Interviewer: A methionine on one of the target's helices has several binder side chains gathered around it. The target is a protein from Eubacteriales containing a 2-oxoacid dehydrogenase acyltransferase catalytic domain.

Target sequence: MEIKVKGMRKIISQRMSESWHTSPRVVFTLSVDMTKVQAYLERVNEGVNDKLQKVTLNHVLMKVCAEAMKEYEYVNGSIDDENIILHETINIGLAVAVENGLIVPNVKDIGSKDIKTIAAECNNVVARARENKITMDDITGGTFTISNLGMMGIESFSPIINQPEAAILGVNKITPTPVVIGGEIAVRPMMNLNLVADHRIMDGAYAAGYLRRVKDLLETTE

Starting 66-residue minibinder: DDDEEDEQELLELAFEVMKEVAEEHKDDLLEFILFFFRGKDGGLEFRVAFIDKNGNIYVDDFKLEQ

The predicted pose of the binder on its target:
Amino acid sequence: MEIKVKGMRKIISQRMSESWHTSPRVVFTLSVDMTKVQAYLERVNEGVNDKLQKVTLNHVLMKVCAEAMKEYEYVNGSIDDENIILHETINIGLAVAVENGLIVPNVKDIGSKDIKTIAAECNNVVARARENKITMDDITGGTFTISNLGMMGIESFSPIINQPEAAILGVNKITPTPVVIGGEIAVRPMMNLNLVADHRIMDGAYAAGYLRRVKDLLETTE
Amino acid sequence: DDDEEDEQELLELAFEVMKEVAEEHKDDLLEFILFFFRGKDGGLEFRVAFIDKNGNIYVDDFKLEQ
Repeated sequence: MEIKVKGMRKIISQRMSESWHTSPRVVFTLSVDMTKVQAYLERVNEGVNDKLQKVTLNHVLMKVCAEAMKEYEYVNGSIDDENIILHETINIGLAVAVENGLIVPNVKDIGSKDIKTIAAECNNVVARARENKITMDDITGGTFTISNLGMMGIESFSPIINQPEAAILGVNKITPTPVVIGGEIAVRPMMNLNLVADHRIMDGAYAAGYLRRVKDLLETTE
Repeated sequence: DDDEEDEQELLELAFEVMKEVAEEHKDDLLEFILFFFRGKDGGLEFRVAFIDKNGNIYVDDFKLEQ
């Protein structure tokens, strides 16, 4: 595709549609009881008046996903044609709506940061993205991506991996759901998570194990 | 500074491409994502990916010609 560009440079387009459509992948869905995460968010935000300091579900997910990667390092990897790369830092991207689509800024080095730092940095980069003040550093170097469509009421979807990243997490609507606990019906705030992973990097059991670990961490959040 | 000018040029081009694709597909666009990454040669590239209402996926990668 040729794009009209001012100046002497032009760009080279490479059609990738069939590769993405036919690339080997594994797709998993788990439902998560969000009771403890919701209680945690209420506690951590007590007395927080500055919206840029507010901790959201996405920030908890970033922290939890990074924590689970300590046991599942290939999730934080990348693949080129010849090599699997295991990254030393965990840089988690969050898909952000802008005027004409989505862009994916990331928060650097999640594994070394506490939840309040993650929230402050994420809220800052998201605000700059929406104000068209993003820098190239903000949108490059990501190692894993979270795509949250819960605000749109989506109950499940299969997000597209942002190659060369190894996986992407889809986050869905939290819905009051009748579930069985201890043989009794209870209503719990349930949320589906979708993990899409590159099968060239990890097999299905590995990816499922990672998603299970994320679920366990969320359900035991204190 | 040539790197910073190239980065800004790529950013501006990427958002212009996003706008043009969104306008061309406004009646059948379900999702549109712009992704930036480093290619095999270490150069900056951007990816335009969109899904139409029929579920078809379109992906194009772009870089500045050297």

How do they meet?

Designer: Every structure and binding verdict here comes from computation, with no experiment behind it. That methionine is the target's Met136, met by the binder's helix and sheet. The binder's first strand pairs with the backbone of target Leu102, and its third runs beside target Arg15 and Met16.

Interviewer: How does L11I+F37H+K63R affect recognition of the target?

Designer: The binder's helical Leu11 rests on target Met136, Phe37 grazes target Thr140 and Pro164, and Lys63 makes a backbone hydrogen bond with target Ile12. Predicted recognition is essentially the same, so the starting design remains the current lead. Ile11 adds target Thr135 and Ile139, His37 only skims Thr140, and Arg63 keeps the backbone bond, which needs no particular side chain.

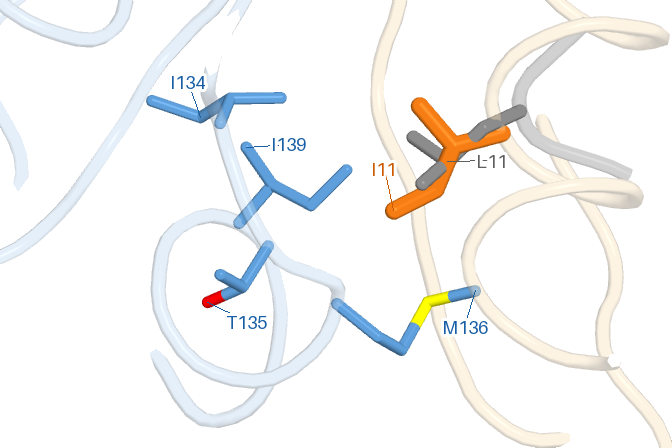
L11I beside target Thr135, Met136 and Ile139, with the old side chain gray, the new one orange and target residues blue. Throughout, dashed lines are the polar contacts of just the one model drawn; the text counts only contacts that most of the models share.

Interviewer: If the lead acquires E7N+V59A+D60A, which way does binding move?

Designer: Glu7 leans on target Met136. On the third strand, Val59 touches target Met16 and Trp20, with a backbone bond to Met16, while Asp60 forms a salt bridge with target Arg15. Predicted binding moves upward, making this the current lead. Asn7 stays on Met136, Ala59 brushes Arg15 and Met16, and Ala60 lies against Arg15. The binder shifts, losing some polar links but bringing its Phe50 onto Met16 and Ile57 onto Trp20. Smaller side chains may let it settle better, though no swap is isolated.

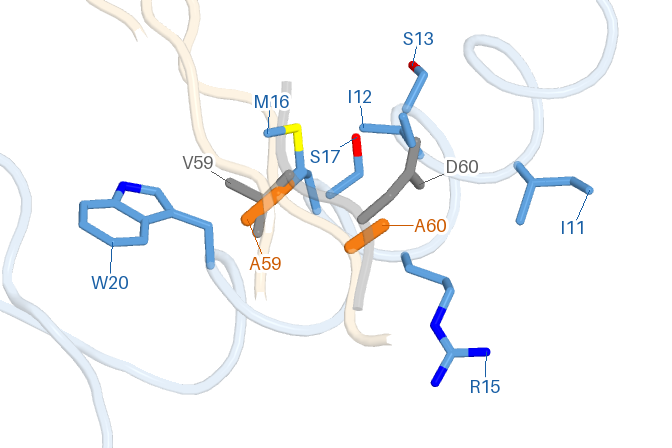
V59A and D60A near target Arg15, Met16 and Trp20.

Interviewer: Does F50Y improve complementarity?

Designer: Phe50, on the second strand, sits against target Met16. Modelled binding is about unchanged, and the lead stays. Tyrosine keeps that contact, and its hydroxyl apparently adds little.

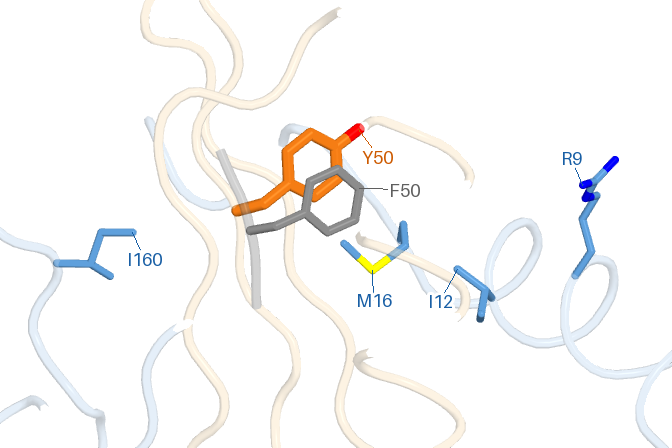
F50Y with target Met16 and Ile160.

Interviewer: Does H25F leave binding better or worse?

Designer: His25, on the helix, has no lasting target contact. Neither: the predictions are about equal, so we keep histidine. Phenylalanine reaches target Ser13, but a small polar residue probably offers an aromatic ring little to bury against.

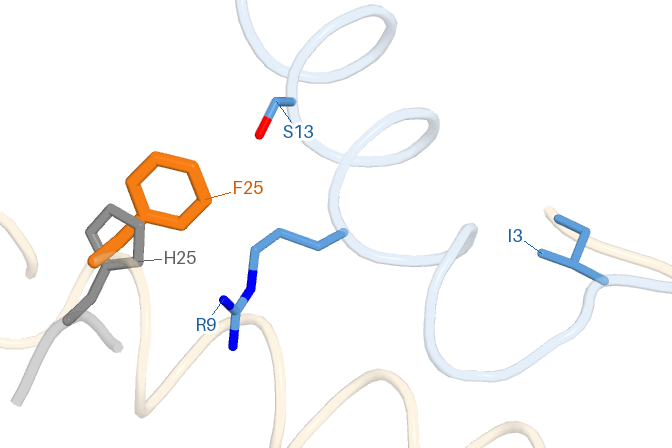
H25F near target Arg9 and Ser13.

Interviewer: Does F35V+K40Y+Y58W undermine what the lead does well?

Designer: Phe35, on the first strand, covers target Val104 and Asn162; loop residue Lys40 forms a salt bridge with target Asp81; Tyr58 meets target Met16. Yes, predicted binding falls sharply, and the binder cannot be placed reliably. Losing a ring, losing a charge or adding bulk could each be responsible.

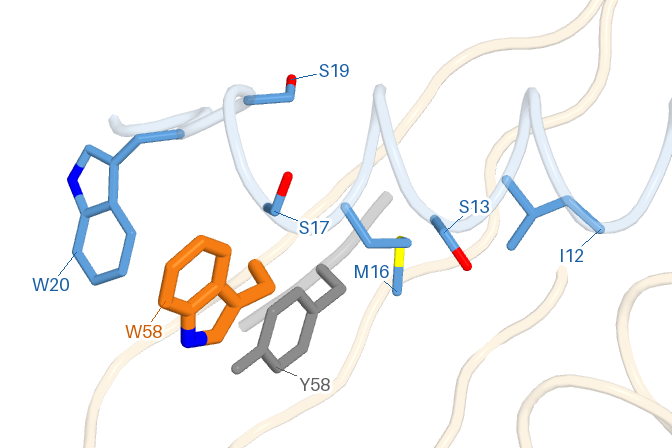
Y58W near target Met16, Ser19 and Trp20.

Interviewer: With E24I+R47H+A59K, would the binder hold on more firmly?

Designer: Glu24 skims target Arg9, Arg47 reaches from the second strand to hydrogen-bond with target Gln163's backbone, and Ala59 brushes target Arg15 and Met16. No, much less firmly in the prediction, which gives no trustworthy arrangement. Histidine may be too short for arginine's bond, and lysine may sit poorly near Arg15.

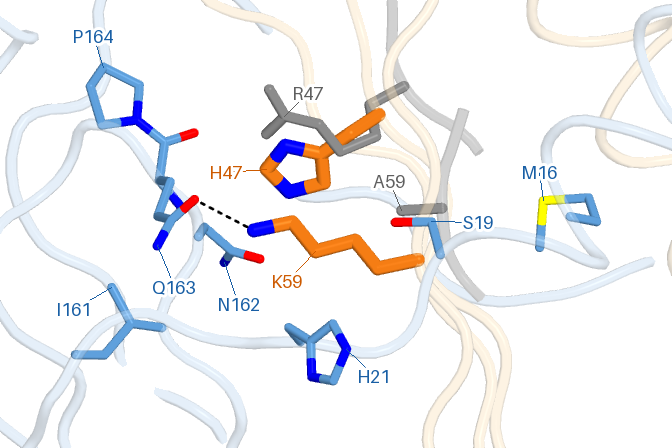
A59K and R47H with target Met16, Ser19 and Gln163.

Interviewer: What does A49F+A59N+A60V do to recognition?

Designer: Ala49, on the second strand, has no regular partner, Ala59 lightly meets target Arg15 and Met16, and Ala60 rests on Arg15. Predicted recognition suffers, and the placement becomes uncertain. All three swaps add bulk, so crowding is plausible.

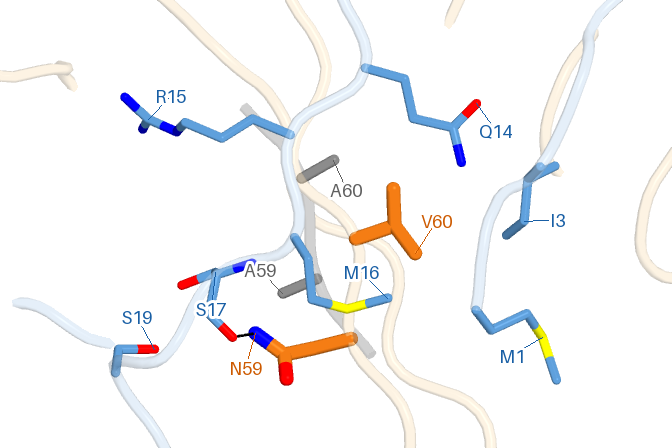
A59N and A60V beside target Arg15, Met16 and Ser19.

Interviewer: And where would A59D alone send binding?

Designer: It replaces that same light contact with target Arg15 and Met16. Downward, most likely, with no dependable docking predicted, so Ala59 stays. One might expect aspartate to pair with the arginine, but the cost of stripping water from a carboxylate near Met16 may outweigh any attraction.

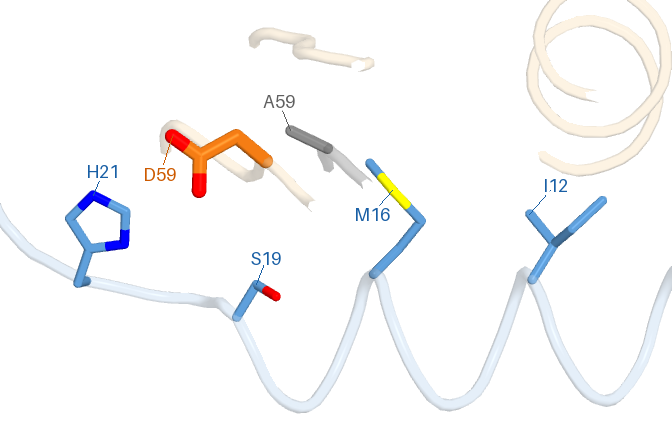
A59D near target Met16, Ser19 and His21.

Interviewer: Does F32L make for a better fit?

Designer: Phe32, on the first strand, lies against target Gly101 and shares a backbone hydrogen bond with target Leu102. Yes, predicted binding improves greatly, and this becomes the current lead. Leucine keeps the bond and gives up the Gly101 contact. With nothing new touched, my inference is that the smaller side chain lets the paired strands sit more comfortably.

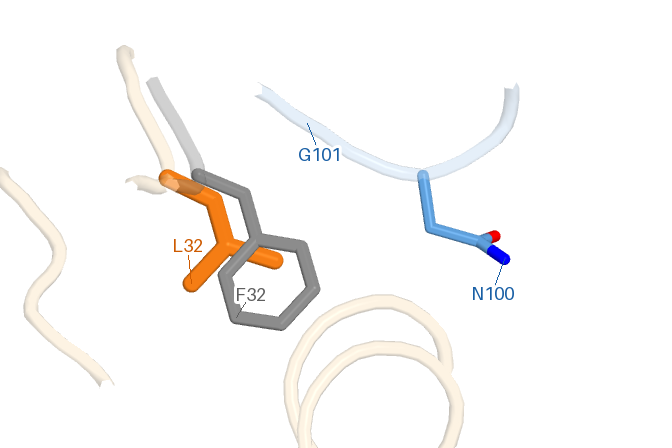
F32L beside target Asn100 and Gly101.

Interviewer: Is A14G+I33V+F50L better or worse than that lead?

Designer: Helical Ala14 has no consistent target contact, Ile33 rests on target Leu102, and Phe50 on target Met16. Better, by the prediction, and all three swaps carry forward. Gly14 remains out of contact, Val33 and Leu50 keep the same partners, and binder Met18 now meets target Gly101. Trimming may allow a closer fit, but the credit can't be divided.

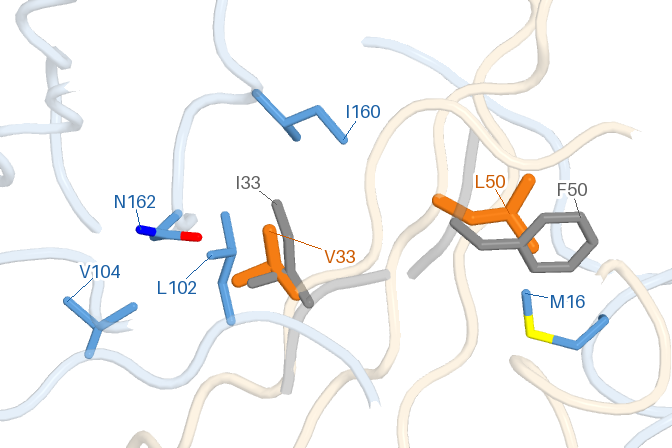
I33V and F50L with target Met16, Leu102 and Val104.

Interviewer: Does E23Y+V33A+E65R erode the lead's strengths?

Designer: Helical Glu23 forms a salt bridge with target Arg9, Val33 touches target Leu102, and Glu65, in the tail, has no fixed partner. Yes, the predicted loss is large. Tyr23 finds no lasting contact, Ala33 hardly reaches Leu102, and Arg65 merely grazes target Lys4. The missing charge pair and thinner hydrophobic contact are both plausible causes.

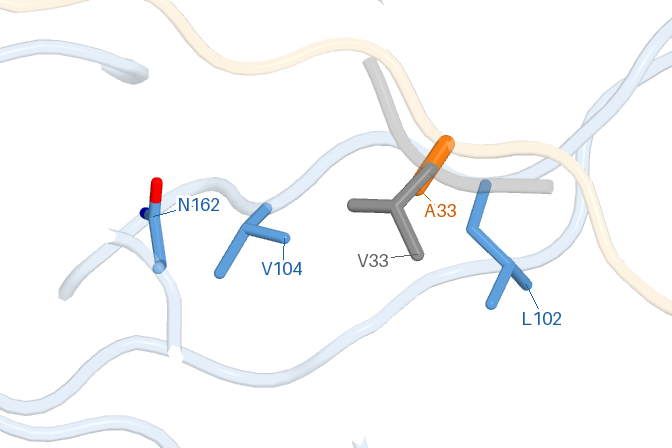
V33A near target Leu102, Val104 and Asn162.

Interviewer: Would F35S+Y58W+L64Y give a firmer hold?

Designer: Phe35 spans target Val104, Asn162 and Glu165, Tyr58 lies on target Met16, and Leu64, in the tail, lacks a stable contact. No, the modelled hold is weaker. Ser35 hydrogen-bonds to Asn162, Trp58 only skims Met16, and Tyr64 finds no partner. Binder Asp61 also loses its bond to target Arg15. One new hydrogen bond probably can't repay those losses.

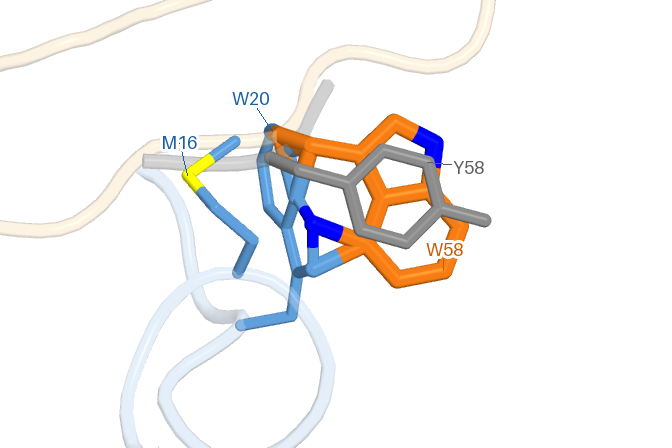
Y58W beside target Met16 and Trp20.

Interviewer: How does recognition respond to F36H+D61Q+L64F?

Designer: Phe36, on the first strand, nestles against target Met136 and Ile139. Asp61, on the third, has that backbone-mediated hydrogen bond to target Arg15, and Leu64 is unengaged. Predicted recognition suffers badly, leaving no reliable complex. Polar histidine may suit that greasy patch poorly, though the other swaps could contribute.

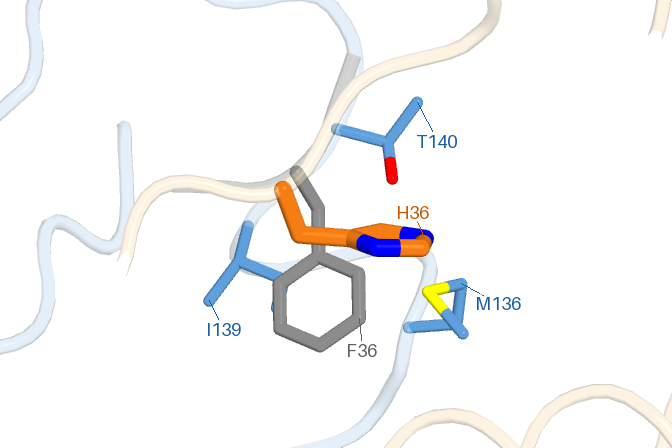
F36H with target Met136, Ile139 and Thr140.

Interviewer: Suppose the lead takes E16V+E23Y+D61K. Which direction then?

Designer: Helical Glu16 lies along target Met8, Glu23 pairs with target Arg9, and Asp61 bonds to target Arg15. Steeply downward, the prediction says, with no convincing placement. Three negative charges vanish and a positive one appears, which probably suits this arginine-bearing target helix poorly.

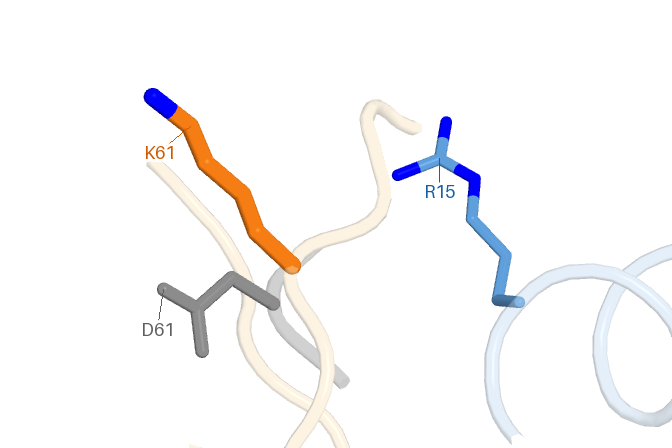
D61K near target Arg15, with the variant laid onto the earlier design's pose.

Interviewer: Does L32F+F37W+N56E improve the match between the surfaces?

Designer: Leu32 shares its backbone bond with target Leu102, Phe37 rests on target Pro164, and Asn56, on the third strand, has no settled contact. No, computed binding worsens greatly, and the binder's position is unresolved. This reverses the favorable F32L swap, making Phe32 a reasonable suspect, though the larger Trp37 or charged Glu56 may also matter.

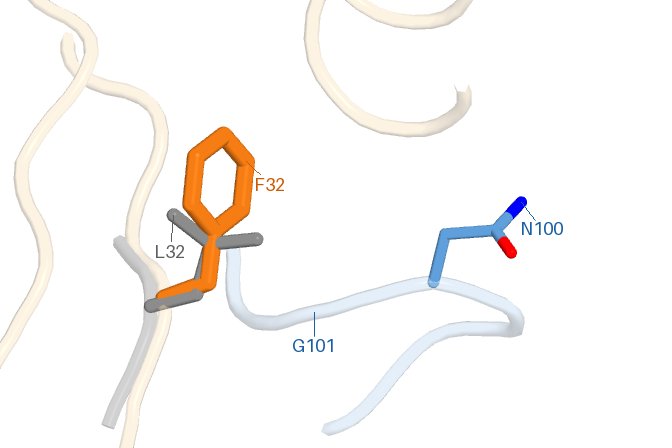
L32F next to target Asn100 and Gly101.

Interviewer: Better or worse with Y58H+A59P+E65D?

Designer: Tyr58 covers target Met16, Ala59 brushes target Arg15, Met16 and Ser19, and Glu65 is unengaged. Worse, as modelled. His58 only grazes Met16 and Ser19, Pro59 makes a backbone-mediated bond to Ser19, and Asp65 remains free. Binder Glu24 gains a salt bridge with target Arg9, but reduced cover on Met16, or proline straining the strand, may cost more.

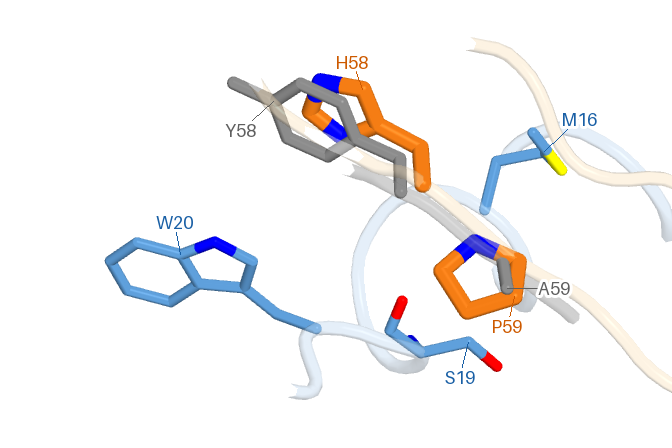
A59P and Y58H near target Met16, Ser19 and Trp20.

Interviewer: Does L13F undermine the lead?

Designer: Leu13, on the helix, just reaches target Met8. No, it keeps pace in the prediction, without displacing the lead. Phenylalanine meets Met8 more fully and binder Arg47 regains target Trp20, so extra contact alone apparently isn't enough.

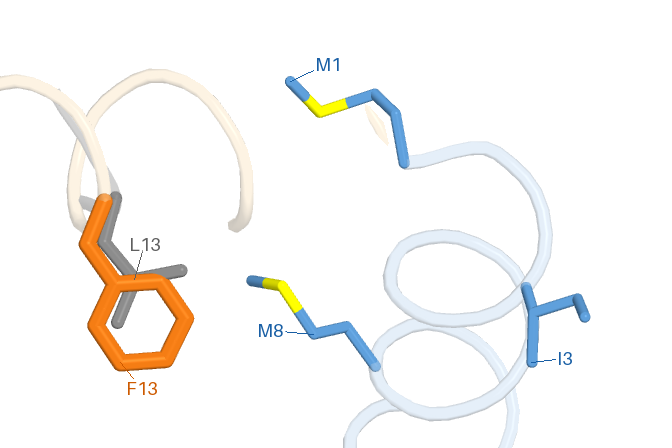
L13F with target Met1, Ile3 and Met8.

Interviewer: Which design comes out best overall?

Designer: The one carrying E7N+A14G+F32L+I33V+F50L+V59A+D60A. It is predicted to bind far better than the starting design, with a confidently modelled interface.

Final sequence: DDDEEDNQELLELGFEVMKEVAEEHKDDLLELVLFFFRGKDGGLEFRVALIDKNGNIYAADFKLEQ

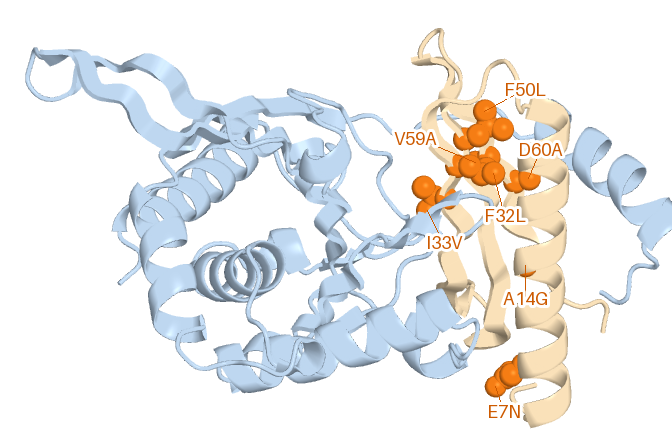
The whole final complex, with the target pale blue, the binder pale orange and side chains that differ from the start as orange spheres.

Interviewer: So what does this target want from a binder?

Designer: The predictions favor a strand paired with target Leu102 through the backbones of binder Leu32 and Leu34. Leucine over phenylalanine at position 32 is the clearest single gain, and valine suits position 33.

They also favor hydrophobic cover: binder Leu10, Leu11, Phe36 and Leu44 around target Met136, Phe35 over target Val104, Leu50 and Tyr58 on target Met16, and Ile51 and Ile57 on target Ile160. Alanines serve at binder positions 59 and 60. For polar contacts, the best design has Glu20 and Glu23 facing target Arg9, Asp61 beside target Arg15, and Arg47 reaching target Gln163's backbone.

Avoid aspartate at binder position 59. Be wary, too, of removing the rings at 35 and 36, shrinking 33 to alanine, replacing Tyr58 or Arg47, or losing the acids at 23 and 61, though those warnings rest on combined swaps. Larger rings added at the margins bring no clear predicted benefit.